Biochemist: The target is a DUF2577 domain-containing protein from Clostridium, and the binder is a nanobody.

Target sequence: MDYGIEFAQWLKKRNNKDRIGTTIGEVVRGGLDYRISIMDNKLYLDPSNSTLCNSLKDRVEERTIELNNTSYNAKITYSNILKKYDKVLVIENESGQHFFIVDKI

Starting nanobody: EVQLVESGGGLVQPGGSLRLSCVGSGRLSGFNSLGWYRQAPGQEPEFLARITNKGITIYADSVKGRFTISRDLAKSTVYLQMDYLKPEDTAVYYCNARGARPPDDAWGQGTQVTVSS

This is the structural model for those sequences.
Amino acid sequence: MDYGIEFAQWLKKRNNKDRIGTTIGEVVRGGLDYRISIMDNKLYLDPSNSTLCNSLKDRVEERTIELNNTSYNAKITYSNILKKYDKVLVIENESGQHFFIVDKI
Amino acid sequence: EVQLVESGGGLVQPGGSLRLSCVGSGRLSGFNSLGWYRQAPGQEPEFLARITNKGITIYADSVKGRFTISRDLAKSTVYLQMDYLKPEDTAVYYCNARGARPPDDAWGQGTQVTVSS
Repeated sequence: MDYGIEFAQWLKKRNNKDRIGTTIGEVVRGGLDYRISIMDNKLYLDPSNSTLCNSLKDRVEERTIELNNTSYNAKITYSNILKKYDKVLVIENESGQHFFIVDKI
Repeated sequence: EVQLVESGGGLVQPGGSLRLSCVGSGRLSGFNSLGWYRQAPGQEPEFLARITNKGITIYADSVKGRFTISRDLAKSTVYLQMDYLKPEDTAVYYCNARGARPPDDAWGQGTQVTVSS
């Protein structure tokens, strides 16, 4: 029995009649292996069924910063952006089989 | 209601390879992904890899290119192939199964991996 078939069938059934659309999620765990609760803890989002928008990802970026006409190269570390209990805006894709976690609210 | 049992740990020399196995029992059809974490003494748990029910794999940067996660659905088993092992990889390795419903993730008891000459 393939877990992927069972999960896809579950999402497809929900999508045919009772689409979620736009909703608010609560962060259970942040980081690369994140977990987000929606629908009053009835459905959990993680990398298997959702995508974090870039602004919510822990990452390191290199930037050029200008101060008083002098340019500096800087590394900007974004860490612990999503924390337990944070609220996030969640948007369901057109098919209802995938979710986008857009921003904190 | 799910039990996970890790195996395949042991002592290996730097540069060596090890293959961890995690066998699940119980209500496996309720899970949507399987993964691996590790924890060294005095450190926080570290995510390593996850394989989704669609076959998509996710790797932490620290192990990308050296570790490979795979699964055998007929045997209810997930594997972690670890190549080019370093002393820093020494830890207890835990298998994780995750479903979309509460209560929480299912965890194994762990298997020790020691990388030392």

What does the site look like?

Structural biologist: The target presents R29, R35, K42, L43 and Y44 on strands, with L32, D33, N41 and D46 through N49 in loops. Numbering is sequential along each chain, without an antibody scheme. All structures and outcomes here come from comparing computed models, with nothing measured.

Biochemist: The starting nanobody is the current lead. What does N32L in CDR1 do?

Structural biologist: N32 only grazes target S48, and predicted binding is about the same with leucine. It brushes target S48 and N49, probably burying too little surface to matter.

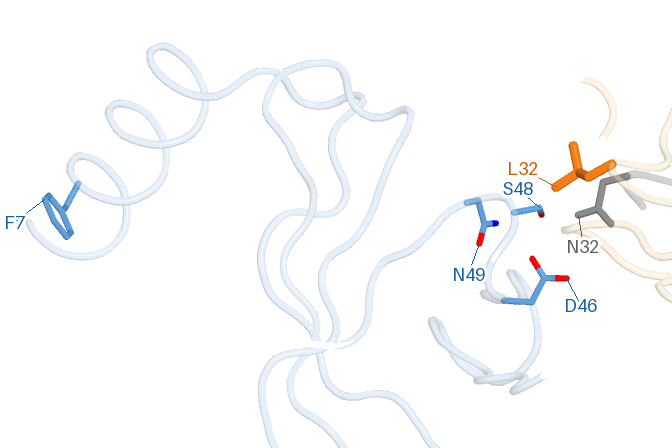
N32L near target D46, S48 and N49, with the old side chain gray, the new one orange and target residues blue. In every panel, a dashed line is a polar contact in that particular model; the text follows the consensus of the predictions, so the two can differ.

Biochemist: What about D105F in CDR3?

Structural biologist: D105 forms a salt bridge with target R35. The substitution is predicted to impair binding. No reliable pose emerges, so the lost charge pairing is only a plausible cause.

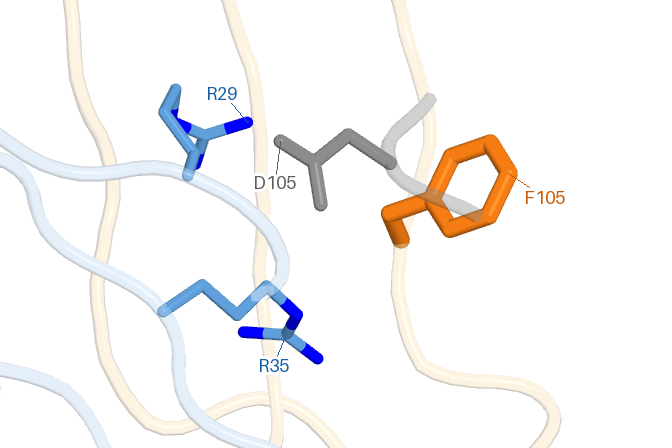
D105F with target R29 and R35.

Biochemist: And reversing a charge in CDR2, with K54E?

Structural biologist: K54 lightly touches target S48 and Q97. Glutamate is expected to reduce affinity. The design's placement is uncertain, and those faint contacts don't explain the loss.

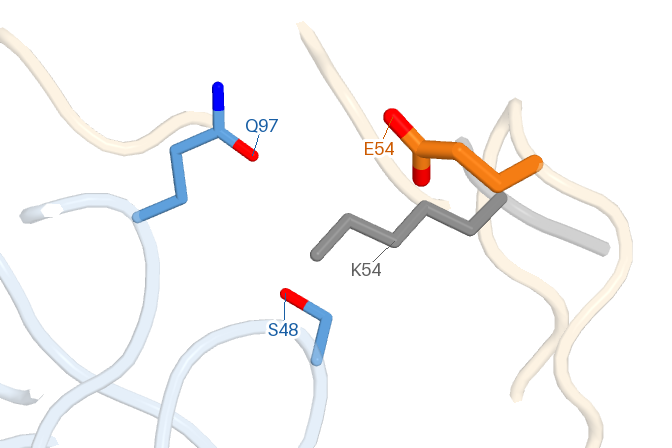
K54E with target S48 and Q97.

Biochemist: How does S29Y in CDR1 fare?

Structural biologist: S29 has no consistent contact with the target. Tyrosine is predicted to diminish binding, and there is no dependable pose to show why.

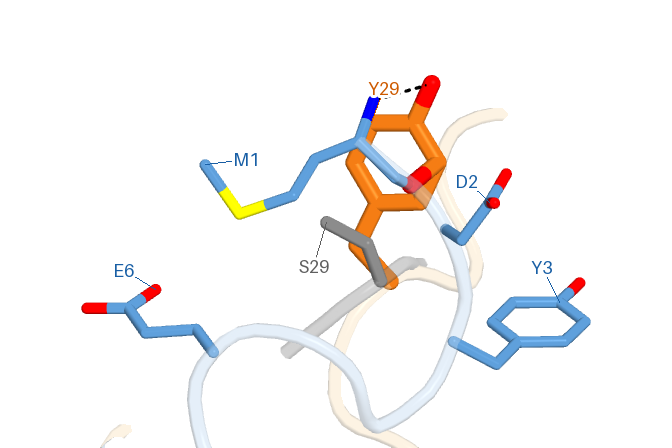
S29Y with target M1, D2, Y3 and E6.

Biochemist: R50K in CDR2 keeps the positive charge. What happens?

Structural biologist: R50 lies against target D33 and forms a salt bridge with it. Lysine is predicted to impair binding. Its pose is unresolved, but arginine's broad, flat tip may engage the carboxylate in a way that lysine cannot.

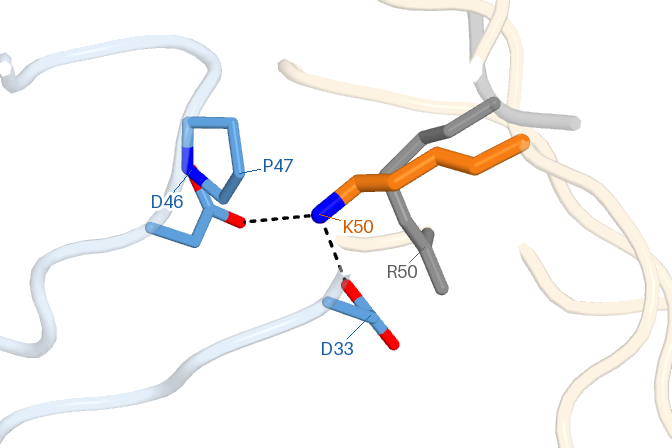
R50K with target D33, D46 and P47.

Biochemist: What about S33Y in CDR1?

Structural biologist: Binder S33 just reaches target D46, and the substitution is expected to reduce affinity. The ring might crowd that target loop, though the modelled complex is too uncertain to tell.

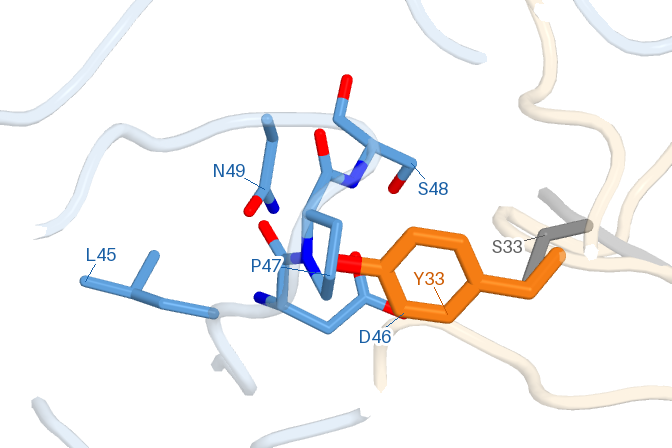
S33Y laid onto the earlier pose, with target L45 through N49.

Biochemist: And R101W in CDR3?

Structural biologist: R101 skims target K42. Tryptophan is predicted to diminish binding. The design has no convincing placement, leaving the cause open.

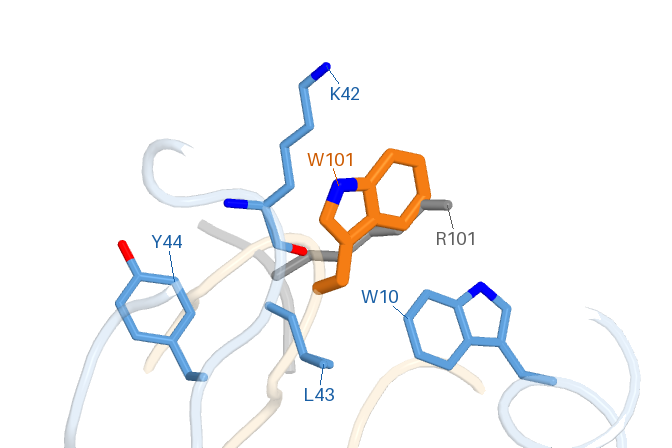
R101W laid onto the earlier pose, with target W10, K42, L43 and Y44.

Biochemist: Still on the starting sequence, what does P102E do?

Structural biologist: P102, in CDR3, rests against target Y44. This substitution is predicted to boost binding greatly, and the design becomes the current lead. The backbone of E102 hydrogen bonds to target R35, while binder P103 takes over the packing against target Y44. Removing proline's constraint probably lets the loop settle better.

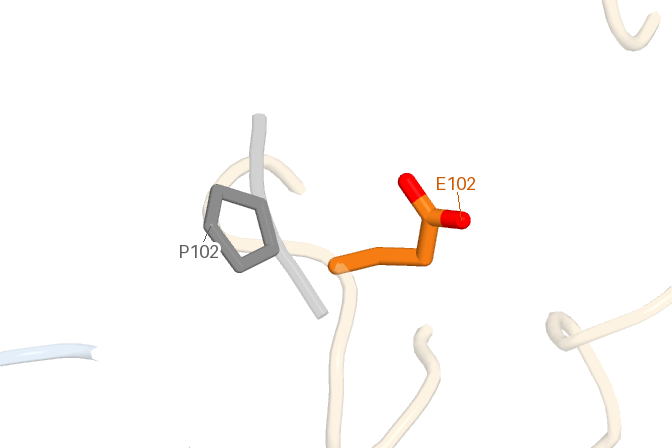
P102E, with the old binder laid onto the new pose and no target residue close enough to draw.

Biochemist: With E102 in place, what about I58P in CDR2?

Structural biologist: I58 sits against target L32 and P47. Proline is predicted to impair binding severely. It makes no steady contact, and binder R50 loses its packing against target D33. The substitution likely removes a hydrophobic contact and distorts the nearby backbone.

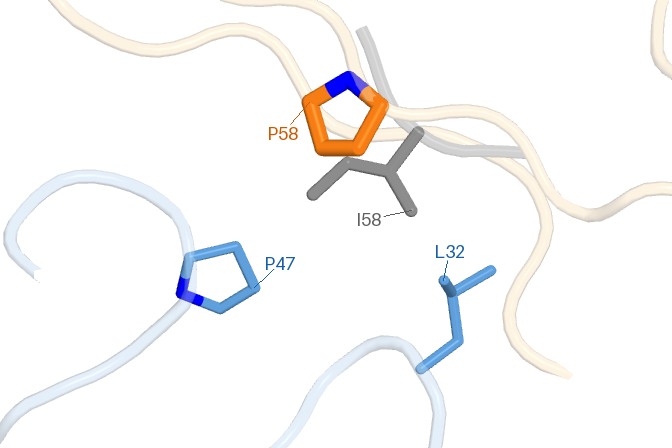
I58P with target L32 and P47.

Biochemist: What happens with R98A in CDR3?

Structural biologist: R98 forms salt bridges with target D33 and D46, but also lies against target R35 and near target R29, both positive. Expected affinity hardly changes, so the current lead stays. Alanine only grazes target R35. The arginine's attractions and repulsions may roughly cancel.

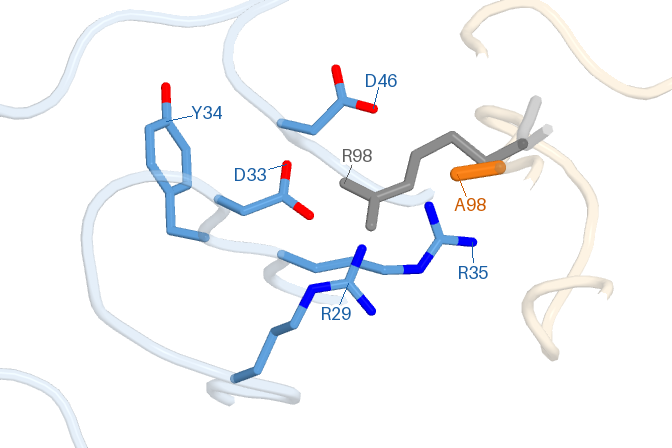
R98A with target R29, D33, R35 and D46.

Biochemist: And T52Y in CDR2?

Structural biologist: T52 contacts target S48. Tyrosine is expected to enhance affinity and joins the current lead. It covers target D46 and S48, and binder I56 now meets S48 too. Binder R98 gains a hydrogen bond to the backbone of target D33 but loses its salt bridge to target D46, as binder D105 does to target R35. Broader packing on the loop seems to outweigh those losses.

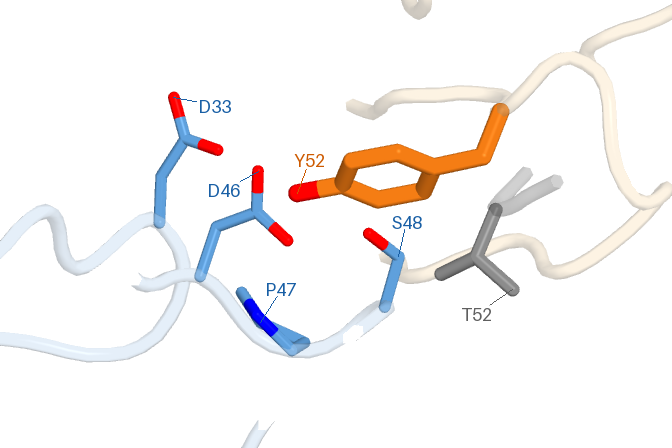
T52Y with target D33, D46, P47 and S48.

Biochemist: What does Y52L do at that same position?

Structural biologist: Replacing the ring that covers target D46 and S48 is predicted to diminish binding sharply. Leucine lies against target P47 and S48. Both salt bridges return, while the I56 contact and R98's hydrogen bond disappear on the binder side. This loop may suit a broad, polar aromatic better than either threonine or leucine.

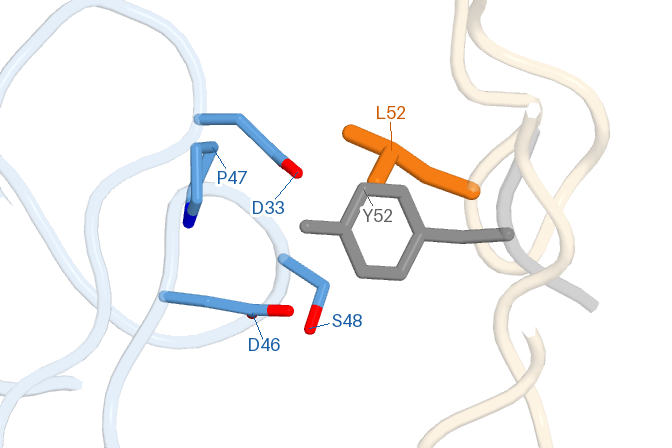
Y52L with target D33, D46, P47 and S48.

Biochemist: How about Y59R in CDR2?

Structural biologist: Y59 brushes target L32. Predicted binding holds level, and the substitution is not kept. Arginine makes the same marginal contact, and binder I58 gains packing against target D33. Position 59 looks peripheral.

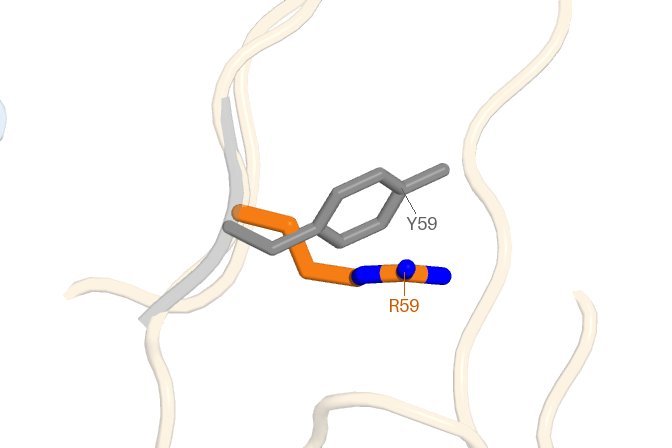
Y59R, with no target residue close enough to draw.

Biochemist: What about R98S+G99D+A100L+D105E, all in CDR3?

Structural biologist: In the current lead, R98 bonds to target D33 while sitting beside target R29 and R35. The backbones of G99 and A100 hydrogen bond to target R35 and the backbone of target Y44, respectively, and D105 scarcely reaches R35. Together the substitutions are predicted to improve binding, and all are carried forward.

Both backbone bonds persist. L100 adds packing against target N49, E105 forms salt bridges with target R29 and R35, and S98 only grazes R35. Binder N32 gains hydrogen bonds to target D46 and S48, and framework Y37 packs against target D33. Binder Y52 and I56 lose their packing on target D46 and S48, respectively. A more acidic loop plausibly suits the target's arginines, but no single substitution can take the credit.

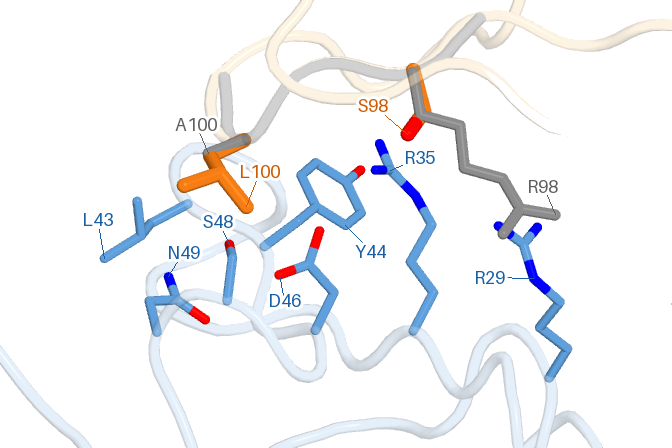
A100L and R98S with target R29, R35, Y44, D46 and N49.

Biochemist: How does R50K behave in this background?

Structural biologist: R50 still pairs with target D33, close to target R29. Lysine is again expected to reduce affinity. It loses the salt bridge and packing but stays near the like charge. Binder Y37 also loses a hydrogen bond to target R29, although binder Y52 regains target D46. Arginine's reach and shape appear to matter beyond its charge.

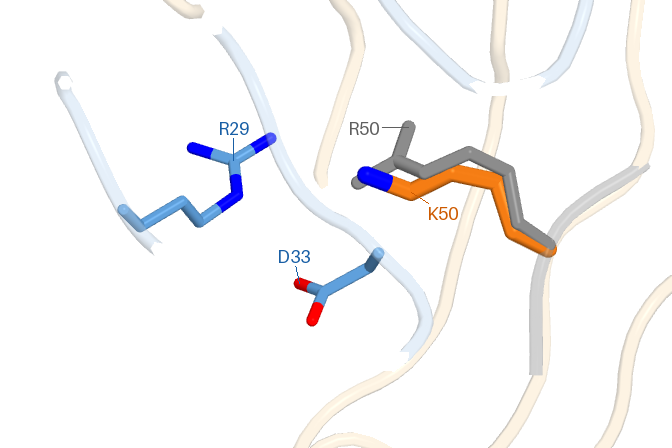
R50K with target R29 and D33.

Biochemist: And P103K in CDR3?

Structural biologist: P103 leans on target Y44. There is little predicted effect, so proline stays. Lysine lies against the same ring, its aliphatic stem presumably doing a similar job.

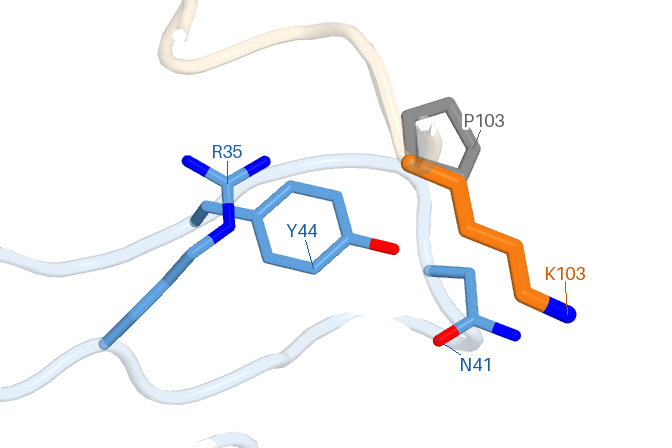
P103K with target R35, N41 and Y44.

Biochemist: What does N32S do in CDR1?

Structural biologist: N32 now hydrogen bonds to target D46 and S48. Expected affinity is essentially unchanged, and the current lead stands. Serine makes no lasting contact, which suggests that those bonds offer little advantage over bonds to water.

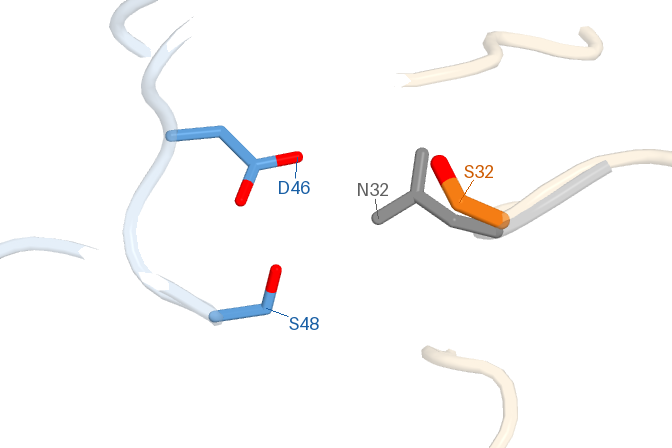
N32S with target D46 and S48.

Biochemist: What about Y52S+I58K+S98R+E102P, across CDR2 and CDR3?

Structural biologist: Y52 covers target P47 and S48, and I58 brushes target L32 and D33. S98 grazes target R35, to which the backbone of E102 bonds. The combination is predicted to impair binding greatly and is dropped.

S52 loses contact, and K58 only skims target P47. R98 pairs with target D33 and D46 beside the target's arginines. P102 gives up the backbone bond and packs against target K42 and Y44, while binder P103 leaves Y44. Losing the tyrosine and restoring the proline are likely causes given the earlier designs, but their effects aren't separated here.

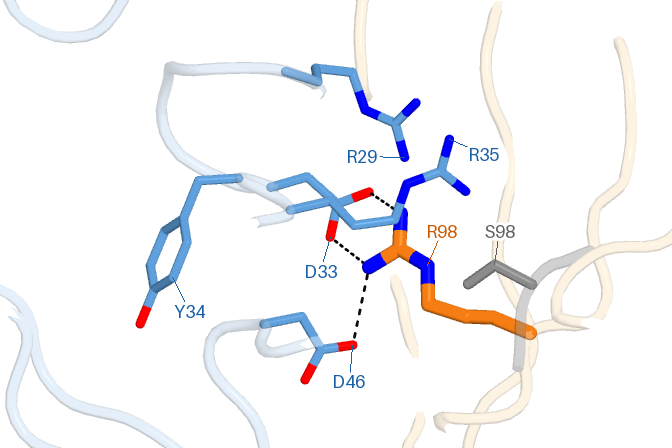
S98R with target R29, D33, R35 and D46.

Biochemist: And E102M in CDR3?

Structural biologist: E102 reaches target R35 through its backbone. Methionine leaves predicted binding about the same and is not adopted. It keeps that bond, which suggests that the earlier gain comes from removing proline rather than adding a negative charge.

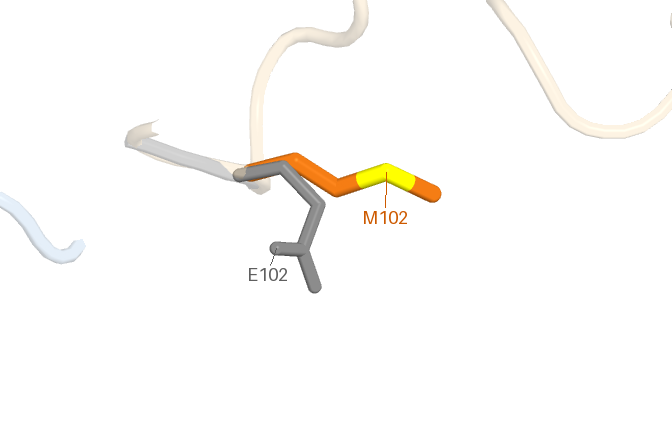
E102M, with no target residue close enough to draw.

Biochemist: Which design is best overall?

Structural biologist: The one carrying T52Y+R98S+G99D+A100L+P102E+D105E. Together these are predicted to improve binding greatly over the start, and the interface is modelled with confidence.

Final nanobody: EVQLVESGGGLVQPGGSLRLSCVGSGRLSGFNSLGWYRQAPGQEPEFLARIYNKGITIYADSVKGRFTISRDLAKSTVYLQMDYLKPEDTAVYYCNASDLREPDEAWGQGTQVTVSS

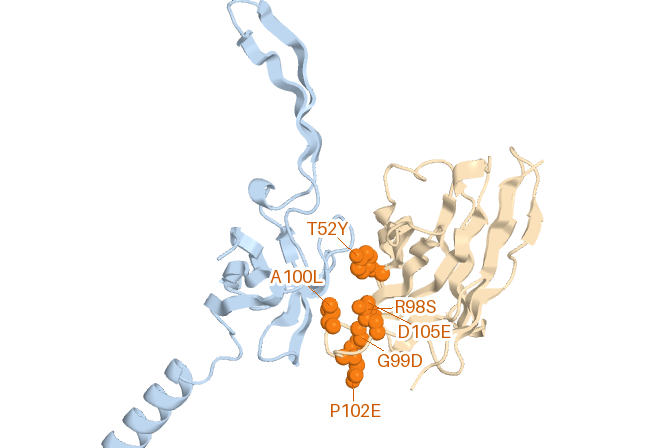
The final complex, with the target pale blue, the binder pale orange and side chains that differ from the start as orange spheres.

Biochemist: So what does this target want from a binder?

Structural biologist: The predictions favor arginine at binder position 50 against target D33, tyrosine at 52 over target P47 and S48, and isoleucine over proline at 58. Framework Y37 and F47 also pack around target L32 and D33, though neither is varied.

In CDR3, they favor a backbone able to hydrogen bond to target R35 and Y44, with glutamate or methionine at 102 and proline or lysine at 103 to lie against Y44. Binder S98, D99, L100 and E105 are favored as a set, with the acid at 105 facing target R29 and R35. Binder positions 32 and 59 tolerate the substitutions tried.

The predictions argue against proline at binder positions 58 and 102, lysine at 50 and leucine at 52. In the starting background, they also disfavor glutamate at 54 and the bulky aromatics tried at 29, 33, 101 and 105.